# Substitutions in an antibody Fv against a Ycf48/Hcf136-like domain

The target was the photosynthesis system II assembly factor Ycf48/Hcf136-like domain-containing protein from Poribacteria bacterium.

Target sequence: MRSREGETWHALTDTDGCPLLMDQIATDGSTFYGVCASGVYQVDNRTNTWKQIAPEIPYTVTSLAVDRNTLYVGTKHNGIFRFQRNN

Starting Fv, numbered sequentially along VH and along VL: VH: QVQLQQPGAELVKPGASVKLSCKASGYTFTKRAMNWVKQRPGQGLEWIGNVLTGNGQTNYNEKFKNKATLTVDTSSSTAYMQLSSLTSDDSAFYYCVRGLIKPEHYWGQGTLVTVSA VL: EIVMTQAAPSVPVTPGESVSISCRSSKSLVDSKGNTYLNWFLQRPGQSPQLLIYRGSNRASGVPDRFSGSGSETAFTLRTSRVEAEDVGVYYCMQFDEPPETFGSGTKLELK

Predicted starting complex, target first:
């Protein structure tokens, strides 16, 4: 995910300053959630960075959804993984 | 830097079991899964299975379901694979691999298991 | 399970030439969104395999740009231009479209 700052676009980074390329992104209206190779992340709105909330899912991820406090990560052949969001 | 340390060799008798180790360093062990891959000398590669290191959940190739048991010890950041009822067909290199289907890959050096009477 | 076929067990080359290595799958590895579920690995003599190309065409970090991957559906090609001595080894394709992940039998690149 990228944001515009002035006239420049750049990727959001994790807390260590590393850009993350998300495979799937979802929103609940208040923030964004992402899943990538290294795990599941939530944007910390105070710092505008990806904060990791779950470890690697070692399967092919096909979808990401959020409902209330639960994140759902769908996989091609290994079912659905559930994670609680950070508040 | 990420490293996966495996012992170089194991010599075992037919019918016995062996437990192979893979000690991880350079990353948070419980945030990444661990895969295991078999390679017989001069032969191709076979995926054995993986383990979610944070909770111990496993997924196996059906061919290895009754041969291999994958476990973890999070306190030592070590993944294990136990091979049971060893036969000459089990003589091979065995690799631990982080990220097999992901863009970042790290392979251990492999352990050569030799099953000999 | 998906069968991966590398028809050529070895390919002799002269340093500086280009070479292509083929891999076929028994089933399409490309989904309706265009994602390709195929990786290429190189195993140099005495070493563990290393990732060269992920998802059909993306070079892994640190891989020289003389390596490229292409193909679609069931037919895939790894190409390396201007072959160097360090390119000697066995090249494997691997599918991860559906479990169990499966590898081709390997193609050995040999200098003449």
């Amino acid at each position: 995910m990228r944001s515009r700052e002035g006239e420049t676009w750049h990727a959001l980074t994790d807390t260590d300053g590393c850009p993350l390329l998300m495979d799937q992104i979802a929103t609940d209206g208040s923030t964004f959630y992402g899943v990538c190779a290294s795990g599941v992340y939530q944007v910390d709105n105070r710092t505008n960075t990806w904060k990791q909330i779950a470890p690697e899912i070692p399967y092919t991820v096909t979808s990401l959804a959020v409902d209330r406090n639960t994140l759902y990560v769908g996989t091609k052949h290994n079912g659905i993984f559930r994670f609680q969001r950070n508040n | 830097q990420v490293q996966l340390q495996q012992p170089g060799a194991e010599l075992v008798k037919p019918g016995a079991s062996v437990k192979l180790s893979c000690k991880a360093s350079g990353y948070t062990f419980t945030k990444r899964a661990m895969n295991w891959v078999k390679q017989r000398p001069g032969q191709g590669l076979e995926w054995i299975g993986n383990v979610l290191t944070g909770n111990g959940q496993t997924n196996y190739n059906e061919k290895f379901k009754n041969k291999a048991t994958l476990t973890v010890d999070t306190s030592s950041s070590t993944a294990y694979m136990q091979l049971s009822s060893l036969t000459s067909d089990d003589s091979a290199f065995y690799y631990c691999v982080r990220g097999l289907i992901k863009p970042e890959h790290y392979w251990g050096q492999g352990t050569l298991v030799t099953v000999s009477a | 399970e998906i069968v991966m076929t590398q028809a050529a067990p070895s390919v002799p080359v002269t340093p500086g030439e280009s070479v292509s290595i083929s891999c076929r799958s028994s089933k399409s590895l490309v989904d309706s969104k265009g994602n390709t579920y195929l990786n290429w690995f190189l195993q140099r003599p005495g070493q563990s395999p290393q990732l060269l190309i992920y998802r059909g065409s993306n070079r892994a970090s640190g891989v020289p740009d003389r390596f490229s991957g292409s193909g679609s559906e069931t037919a895939f090609t790894l190409r390396t231009s201007r072959v160097e001595a360090e390119d000697v080894g066995v090249y494997y394709c691997m599918q991860f479209d559906e479990p169990p992940e499966t590898f081709g039998s390997g193609t050995k690149l040999e200098l003449k």

All structures and effects described here came from computational predictions, and none was measured.

## VL glutamate 98 to histidine and proline 99 to tyrosine

Both original residues lay against target His77. The design was a poorer predicted binder than the starting Fv, which remained the baseline. VL His98 only grazed His77, and VL Tyr99 found no lasting partner. A new hydrogen bond from VH Asn50 to target Tyr59 apparently did not compensate.

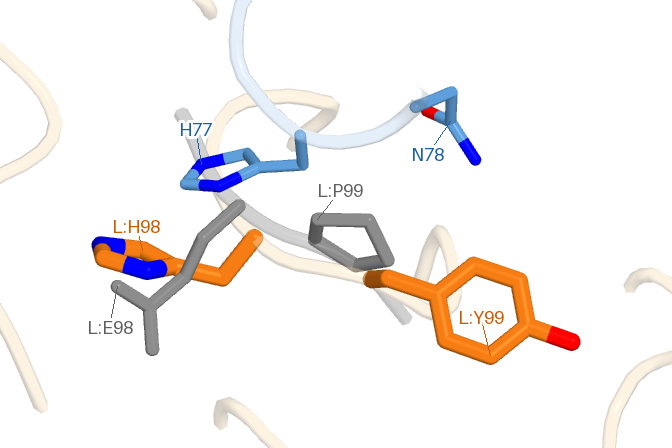
VL proline 99 to tyrosine and glutamate 98 to histidine, with old side chains gray, new ones orange and target His77 and Asn78 blue. Here and below, any dashes link polar atoms that lie close in one sampled model; a bond that most other predictions lack is treated as absent in the text.

## VH isoleucine 101 to threonine and VL aspartate 97 to glycine

VH Ile101 touched target Tyr59, while VL Asp97 made a salt bridge with target Lys76 and a backbone hydrogen bond to His77. These substitutions were expected to hurt badly, and the Fv could not be placed reliably. Losing either the nonpolar contact or the charge pair could have been responsible.

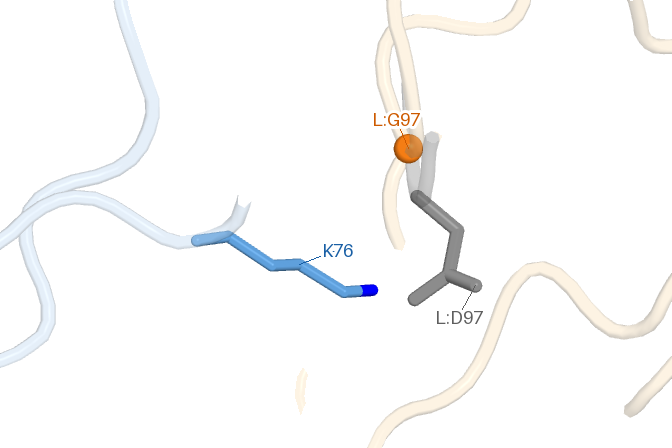
VL aspartate 97 to glycine, with target Lys76.

## VH threonine 30 to tyrosine and lysine 31 to tyrosine

VH Thr30 brushed target Pro55. VH Lys31 met target Gln52 and Pro55 and shared a main-chain hydrogen bond with Glu56. A poorer predicted binder resulted. Both rings rested on Pro55, and VH Tyr31 added target Ala54 to the lysine's contacts, so the contacts did not explain the decline.

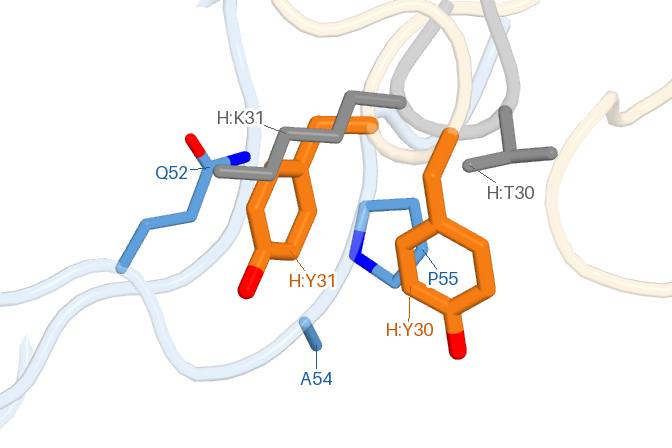
VH lysine 31 and threonine 30 to tyrosine, with target Gln52, Ala54 and Pro55.

## VH lysine 31 to arginine and leucine 52 to methionine

VH Lys31 lay along target Gln52 and Pro55, and VH Leu52 against target Pro58 and Tyr59. This design was a better predicted binder and became the baseline.

VH Arg31 hydrogen-bonded to Gln52 and kept the main-chain bond to target Glu56. VH Met52 exchanged Tyr59 for target Phe81 while staying on Pro58, which VH Asn50 now also touched. Arginine's extra hydrogen-bond donors and methionine's flexible reach could each have contributed.

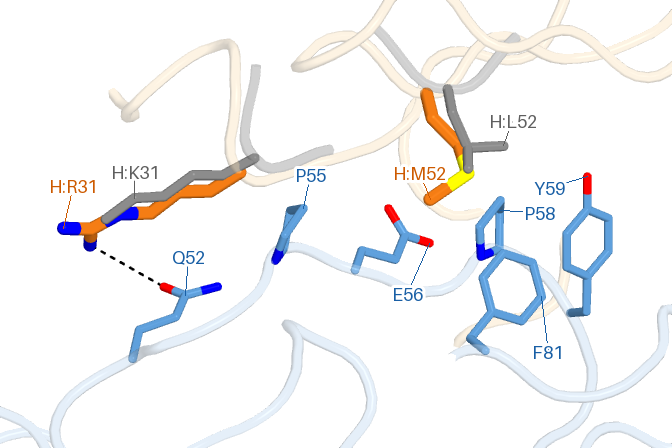
VH lysine 31 to arginine and leucine 52 to methionine, with target Gln52, Pro55, Glu56, Pro58, Tyr59 and Phe81.

## VH asparagine 50 to tyrosine and proline 103 to leucine

VH Asn50 adjoined target Pro58, and VH Pro103 sat against target Ala37. The design was a far poorer predicted binder, without a dependable binding orientation. The tyrosine may have crowded Pro58, or the leucine may have altered CDR-H3.

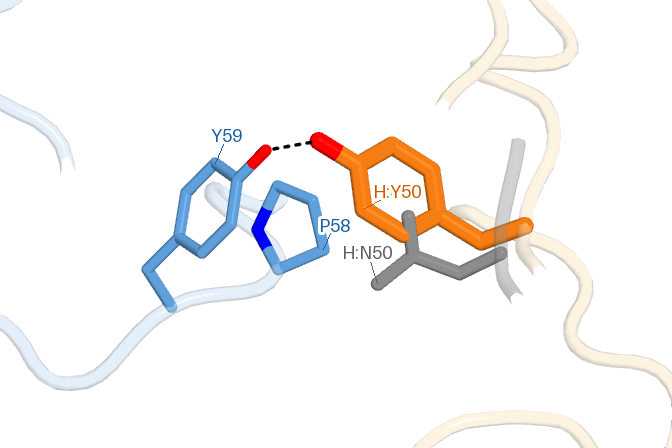
VH asparagine 50 to tyrosine, with target Pro58 and Tyr59.

## VH proline 103 to tyrosine and VL tyrosine 37 to tryptophan

VH Pro103 contacted target Ala37, and VL Tyr37 contacted target Thr60. The pair was expected to hurt. VL Trp37 kept Thr60 and reached target Lys76, but VH Tyr103 had no consistent partner. The extra bulk may have fitted poorly at either site.

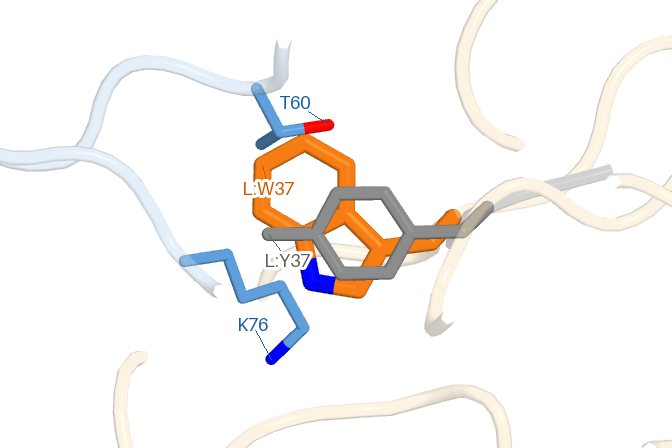
VL tyrosine 37 to tryptophan, with target Thr60 and Lys76.

## VH methionine 52 to alanine and VL tyrosine 37 to glutamate

VH Met52 spanned target Pro58 and Phe81, while VL Tyr37 leaned on target Thr60. The result was a much poorer predicted binder whose placement was uncertain. Alanine was probably too short to cover that nonpolar patch, although the glutamate's share could not be separated.

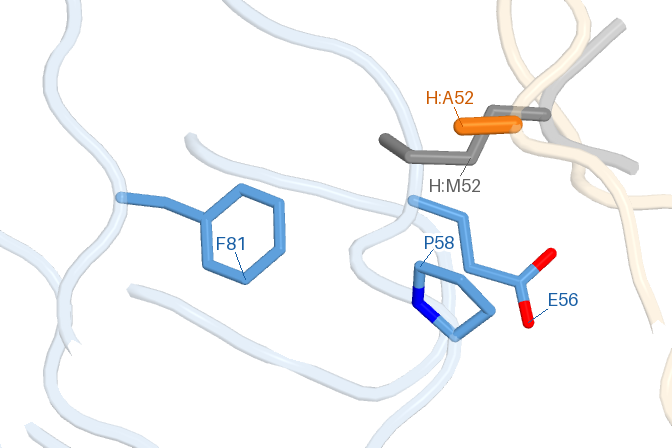
VH methionine 52 to alanine, with target Glu56, Pro58 and Phe81.

## VH proline 103 to valine and VL phenylalanine 96 to tryptophan

VH Pro103 touched target Ala37, and VL Phe96 skimmed target Thr60. Predicted binding was essentially unchanged, and the baseline stood. VL Trp96 met Thr60 more fully, but VH Val103 made no stable contact. VH Asn50 left target Pro58, and VH Lys102 lost a hydrogen bond to the target Tyr59 backbone. Gains and losses may have cancelled.

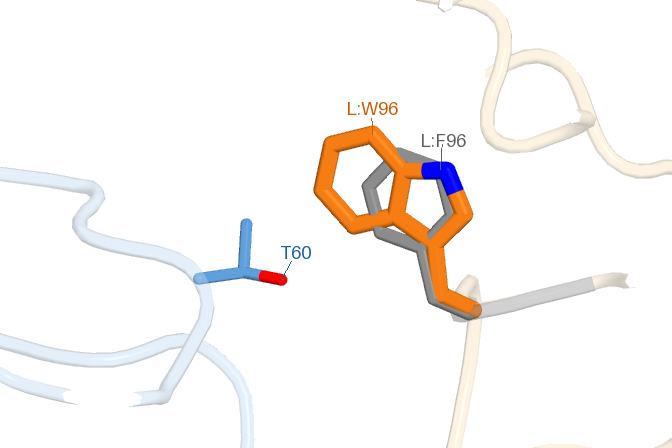
VL phenylalanine 96 to tryptophan, with target Thr60.

## VH arginine 32 to histidine and alanine 33 to histidine

VH Arg32 lay against target Ser38 and formed a salt bridge with Glu56. VH Ala33 touched target Pro58 and made a backbone hydrogen bond to Glu56. The substitutions were expected to hurt severely, and no trustworthy complex emerged. A ring at position 33 may have obstructed that close backbone approach.

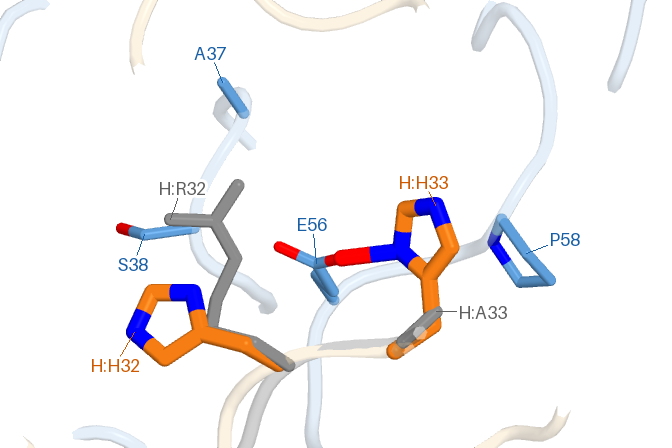
VH alanine 33 and arginine 32 to histidine, with target Ala37, Ser38, Glu56 and Pro58.

## VH threonine 30 to asparagine and methionine 52 to phenylalanine

VH Thr30 grazed target Pro55, and VH Met52 covered target Pro58 and Phe81. This was a far poorer predicted binder. VH Asn30 remained peripheral, whereas VH Phe52 spread over target Pro55 through Pro58, Phe81 and Phe83. VH Ala33 gained contact with target Glu56, but VH Arg31 lost its hydrogen bond to target Gln52. The rigid ring may have shifted CDR-H1 unfavorably.

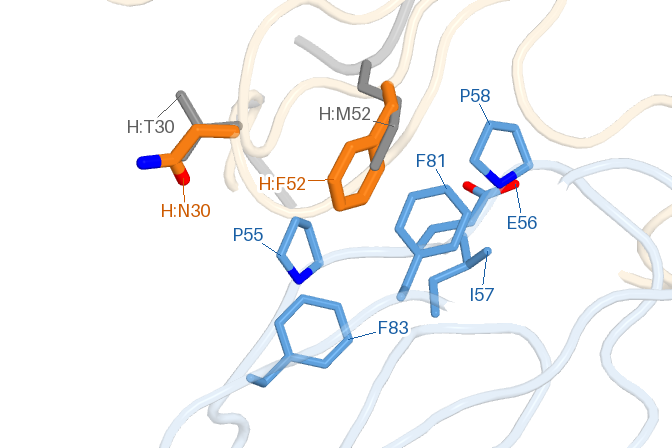
VH methionine 52 to phenylalanine and threonine 30 to asparagine, with target Pro55 through Pro58, Phe81 and Phe83.

## VH arginine 32 to aspartate and alanine 33 to leucine

Both original residues engaged target Glu56, with VH Arg32 also touching Ser38 and VH Ala33 touching Pro58. The changes were expected to hurt greatly and left the binding geometry unresolved. Aspartate could have repelled Glu56, and leucine could have crowded Pro58.

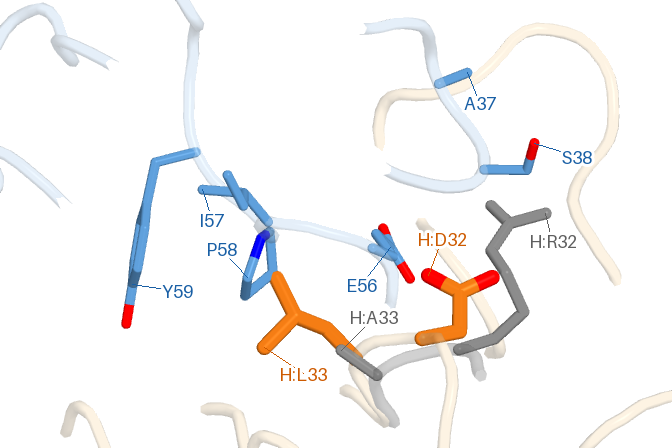
VH alanine 33 to leucine and arginine 32 to aspartate, overlaid on the earlier design's pose, with target Ala37, Ser38 and Glu56 through Tyr59.

## VH arginine 32 to lysine and isoleucine 101 to threonine

VH Arg32 paired with target Glu56, and VH Ile101 rested on target Tyr59. The design proved a much poorer predicted binder, with no reliable placement. Keeping a positive charge was not enough. Threonine 101 had accompanied a similar result earlier, which suggested, without proving, that Tyr59 needed a nonpolar neighbor.

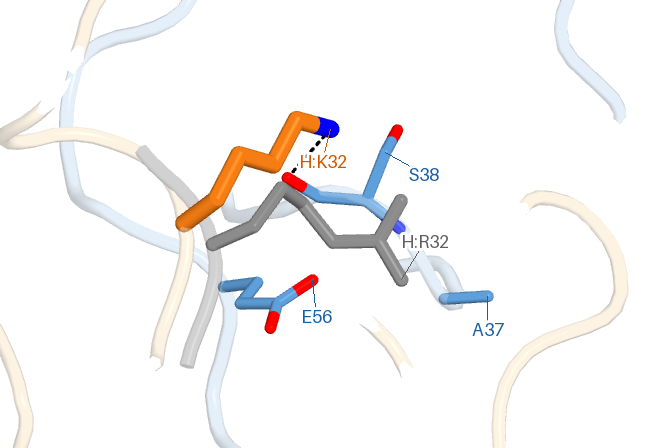
VH arginine 32 to lysine, with target Ala37, Ser38 and Glu56.

## VH arginine 31 to phenylalanine and alanine 33 to glycine

VH Arg31 hydrogen-bonded to target Gln52, and VH Ala33 touched target Pro58. A far poorer predicted binder followed. VH Phe31 met Gln52 and Pro55 without that bond, and VH Gly33 lost Pro58, though both kept their backbone bonds to target Glu56.

VH Asn50 traded its packing against Pro58 for a hydrogen bond to that residue's backbone, and VH Arg32 gained one to the target Ser38 backbone. The lost side-chain interactions probably outweighed these additions.

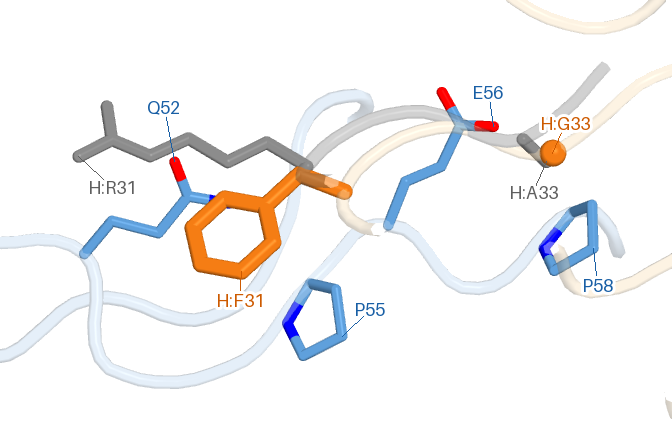
VH arginine 31 to phenylalanine and alanine 33 to glycine, with target Gln52, Pro55, Glu56 and Pro58.

## VH arginine 32 to tyrosine and alanine 33 to valine

VH Arg32 contacted target Ser38 and Glu56, while VH Ala33 fitted beside target Glu56 and Pro58. These substitutions were expected to hurt substantially, and the complex could not be modelled with confidence. Every enlargement at position 33 had now coincided with this result, suggesting little room there, although position 32 had always changed too.

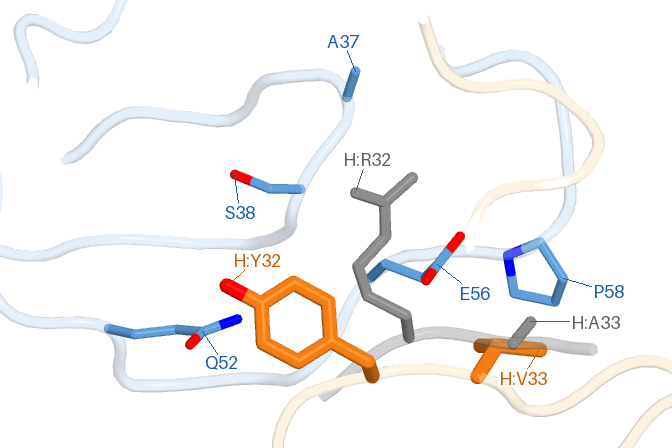
VH arginine 32 to tyrosine and alanine 33 to valine, with target Ala37, Ser38, Gln52, Glu56 and Pro58.

## VH arginine 32 to phenylalanine and VL phenylalanine 96 to tryptophan

VH Arg32 touched target Ser38 and salt-bridged Glu56, and VL Phe96 brushed target Thr60. The pair was expected to help and was carried into the baseline.

VH Phe32 lay against Ser38 and Glu56, so the salt bridge was evidently dispensable. VL Trp96 only skimmed Thr60, but neighboring VL Asp97 gained a backbone hydrogen bond to target Lys76. Either the flat ring at 32 or a subtle adjustment of CDR-L3 could have accounted for the gain.

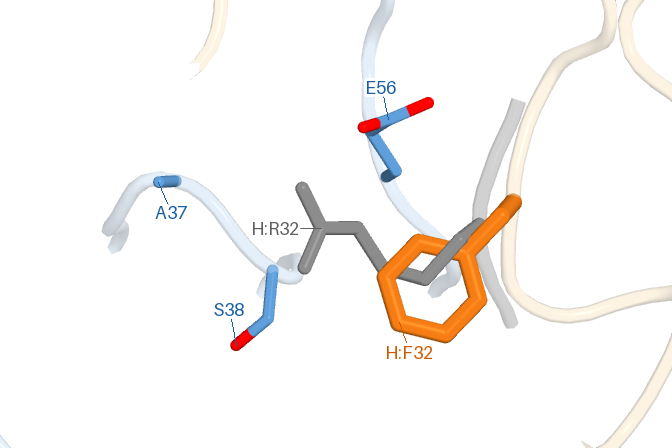
VH arginine 32 to phenylalanine, with target Ala37, Ser38 and Glu56.

## VH glutamate 104 to lysine and VL tyrosine 37 to aspartate

VH Glu104 had no regular target partner, and VL Tyr37 rested on target Thr60. The design was a better predicted binder and replaced the baseline.

VH Lys104 contacted target Asp16 and Cys18. Asp16 also gained a salt bridge from VH Arg98, along with a hydrogen bond and packing from VH Tyr106. VL Asp37 left Thr60 and lightly touched target Lys76, while VH Lys102 lost its bond to the target Tyr59 backbone. Reversing the charge at 104 plausibly let CDR-H3 approach acidic Asp16, though neither substitution was tested alone.

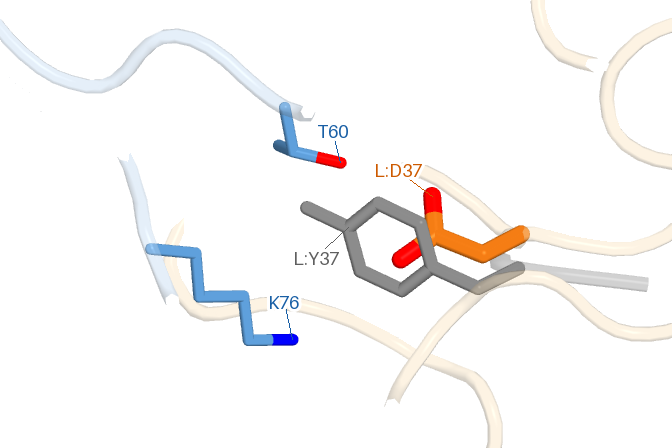
VL tyrosine 37 to aspartate, with target Thr60 and Lys76.

## VH arginine 98 to lysine and tyrosine 106 to phenylalanine

VH Arg98 formed a salt bridge with target Asp16, and VH Tyr106 hydrogen-bonded to it. Though conservative, the substitutions were expected to hurt heavily, and the Fv's position became uncertain. The carboxylate probably depended on arginine's guanidinium group, tyrosine's hydroxyl, or both.

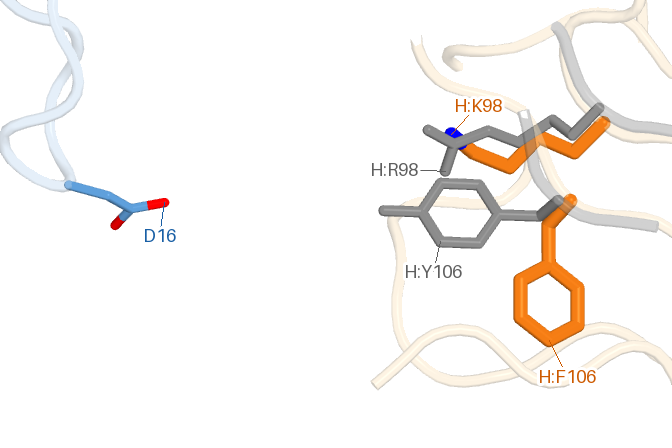
VH tyrosine 106 to phenylalanine and arginine 98 to lysine, with target Asp16.

## VH asparagine 59 to valine and proline 103 to isoleucine

VH Asn59 adjoined target Tyr59, and VH Pro103 touched target Ala37. The design was a far poorer predicted binder and was not retained. VH Val59 kept its contact, while VH Ile103 met target Asp16 instead of Ala37. Asp16 lost its salt bridge to VH Arg98, contact with VH Lys104 and hydrogen bond to VH Tyr106. Isoleucine may have disrupted this network, which had been absent when valine at 103 seemed tolerable.

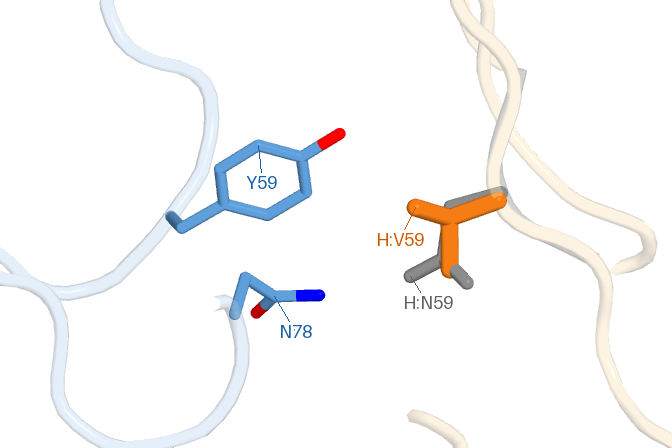
VH asparagine 59 to valine, with target Tyr59 and Asn78.

## The resulting design and the target's preferences

The best design carried VH Arg31, Phe32, Met52 and Lys104 with VL Asp37 and Trp96. It was a far better predicted binder than the starting Fv, with a confidently modelled interface.

Final sequence: VH: QVQLQQPGAELVKPGASVKLSCKASGYTFTRFAMNWVKQRPGQGLEWIGNVMTGNGQTNYNEKFKNKATLTVDTSSSTAYMQLSSLTSDDSAFYYCVRGLIKPKHYWGQGTLVTVSA VL: EIVMTQAAPSVPVTPGESVSISCRSSKSLVDSKGNTDLNWFLQRPGQSPQLLIYRGSNRASGVPDRFSGSGSETAFTLRTSRVEAEDVGVYYCMQWDEPPETFGSGTKLELK

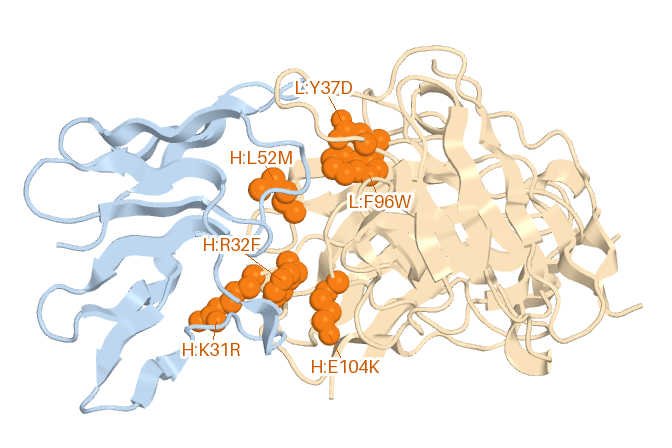
The whole final complex, with the target pale blue, the binder pale orange and side chains that differ from the start as orange spheres.

Along target Gln52 to Tyr59, the predictions favored a hydrogen-bonding arginine at VH 31, phenylalanine at VH 32 and a small alanine at VH 33, with backbone bonds from 31 and 33 to Glu56. Flexible VH Met52 covered target Pro58 and Phe81, while VH Asn50, Asn59 and Ile101 surrounded target Tyr59. VH Lys102 touched target Ala37 and Glu56 and bonded to the Ile57 backbone.

Target Asp16 was best served by the positive charges and hydrogen-bond donors of VH Arg98, Lys104 and Tyr106, with VH Pro103 against target Ala37. Target Lys76 and His77 suited acidic VL Asp97, followed by VL Glu98 and Pro99.

Although every substitution was judged in a pair, the predictions argued against aromatics at VH 31, any departure from alanine at VH 33, a tiny or aromatic residue at VH 52, threonine at VH 101, and bulky replacements for VH Pro103. They favored preserving the polar network around Asp16 over simply adding contact area.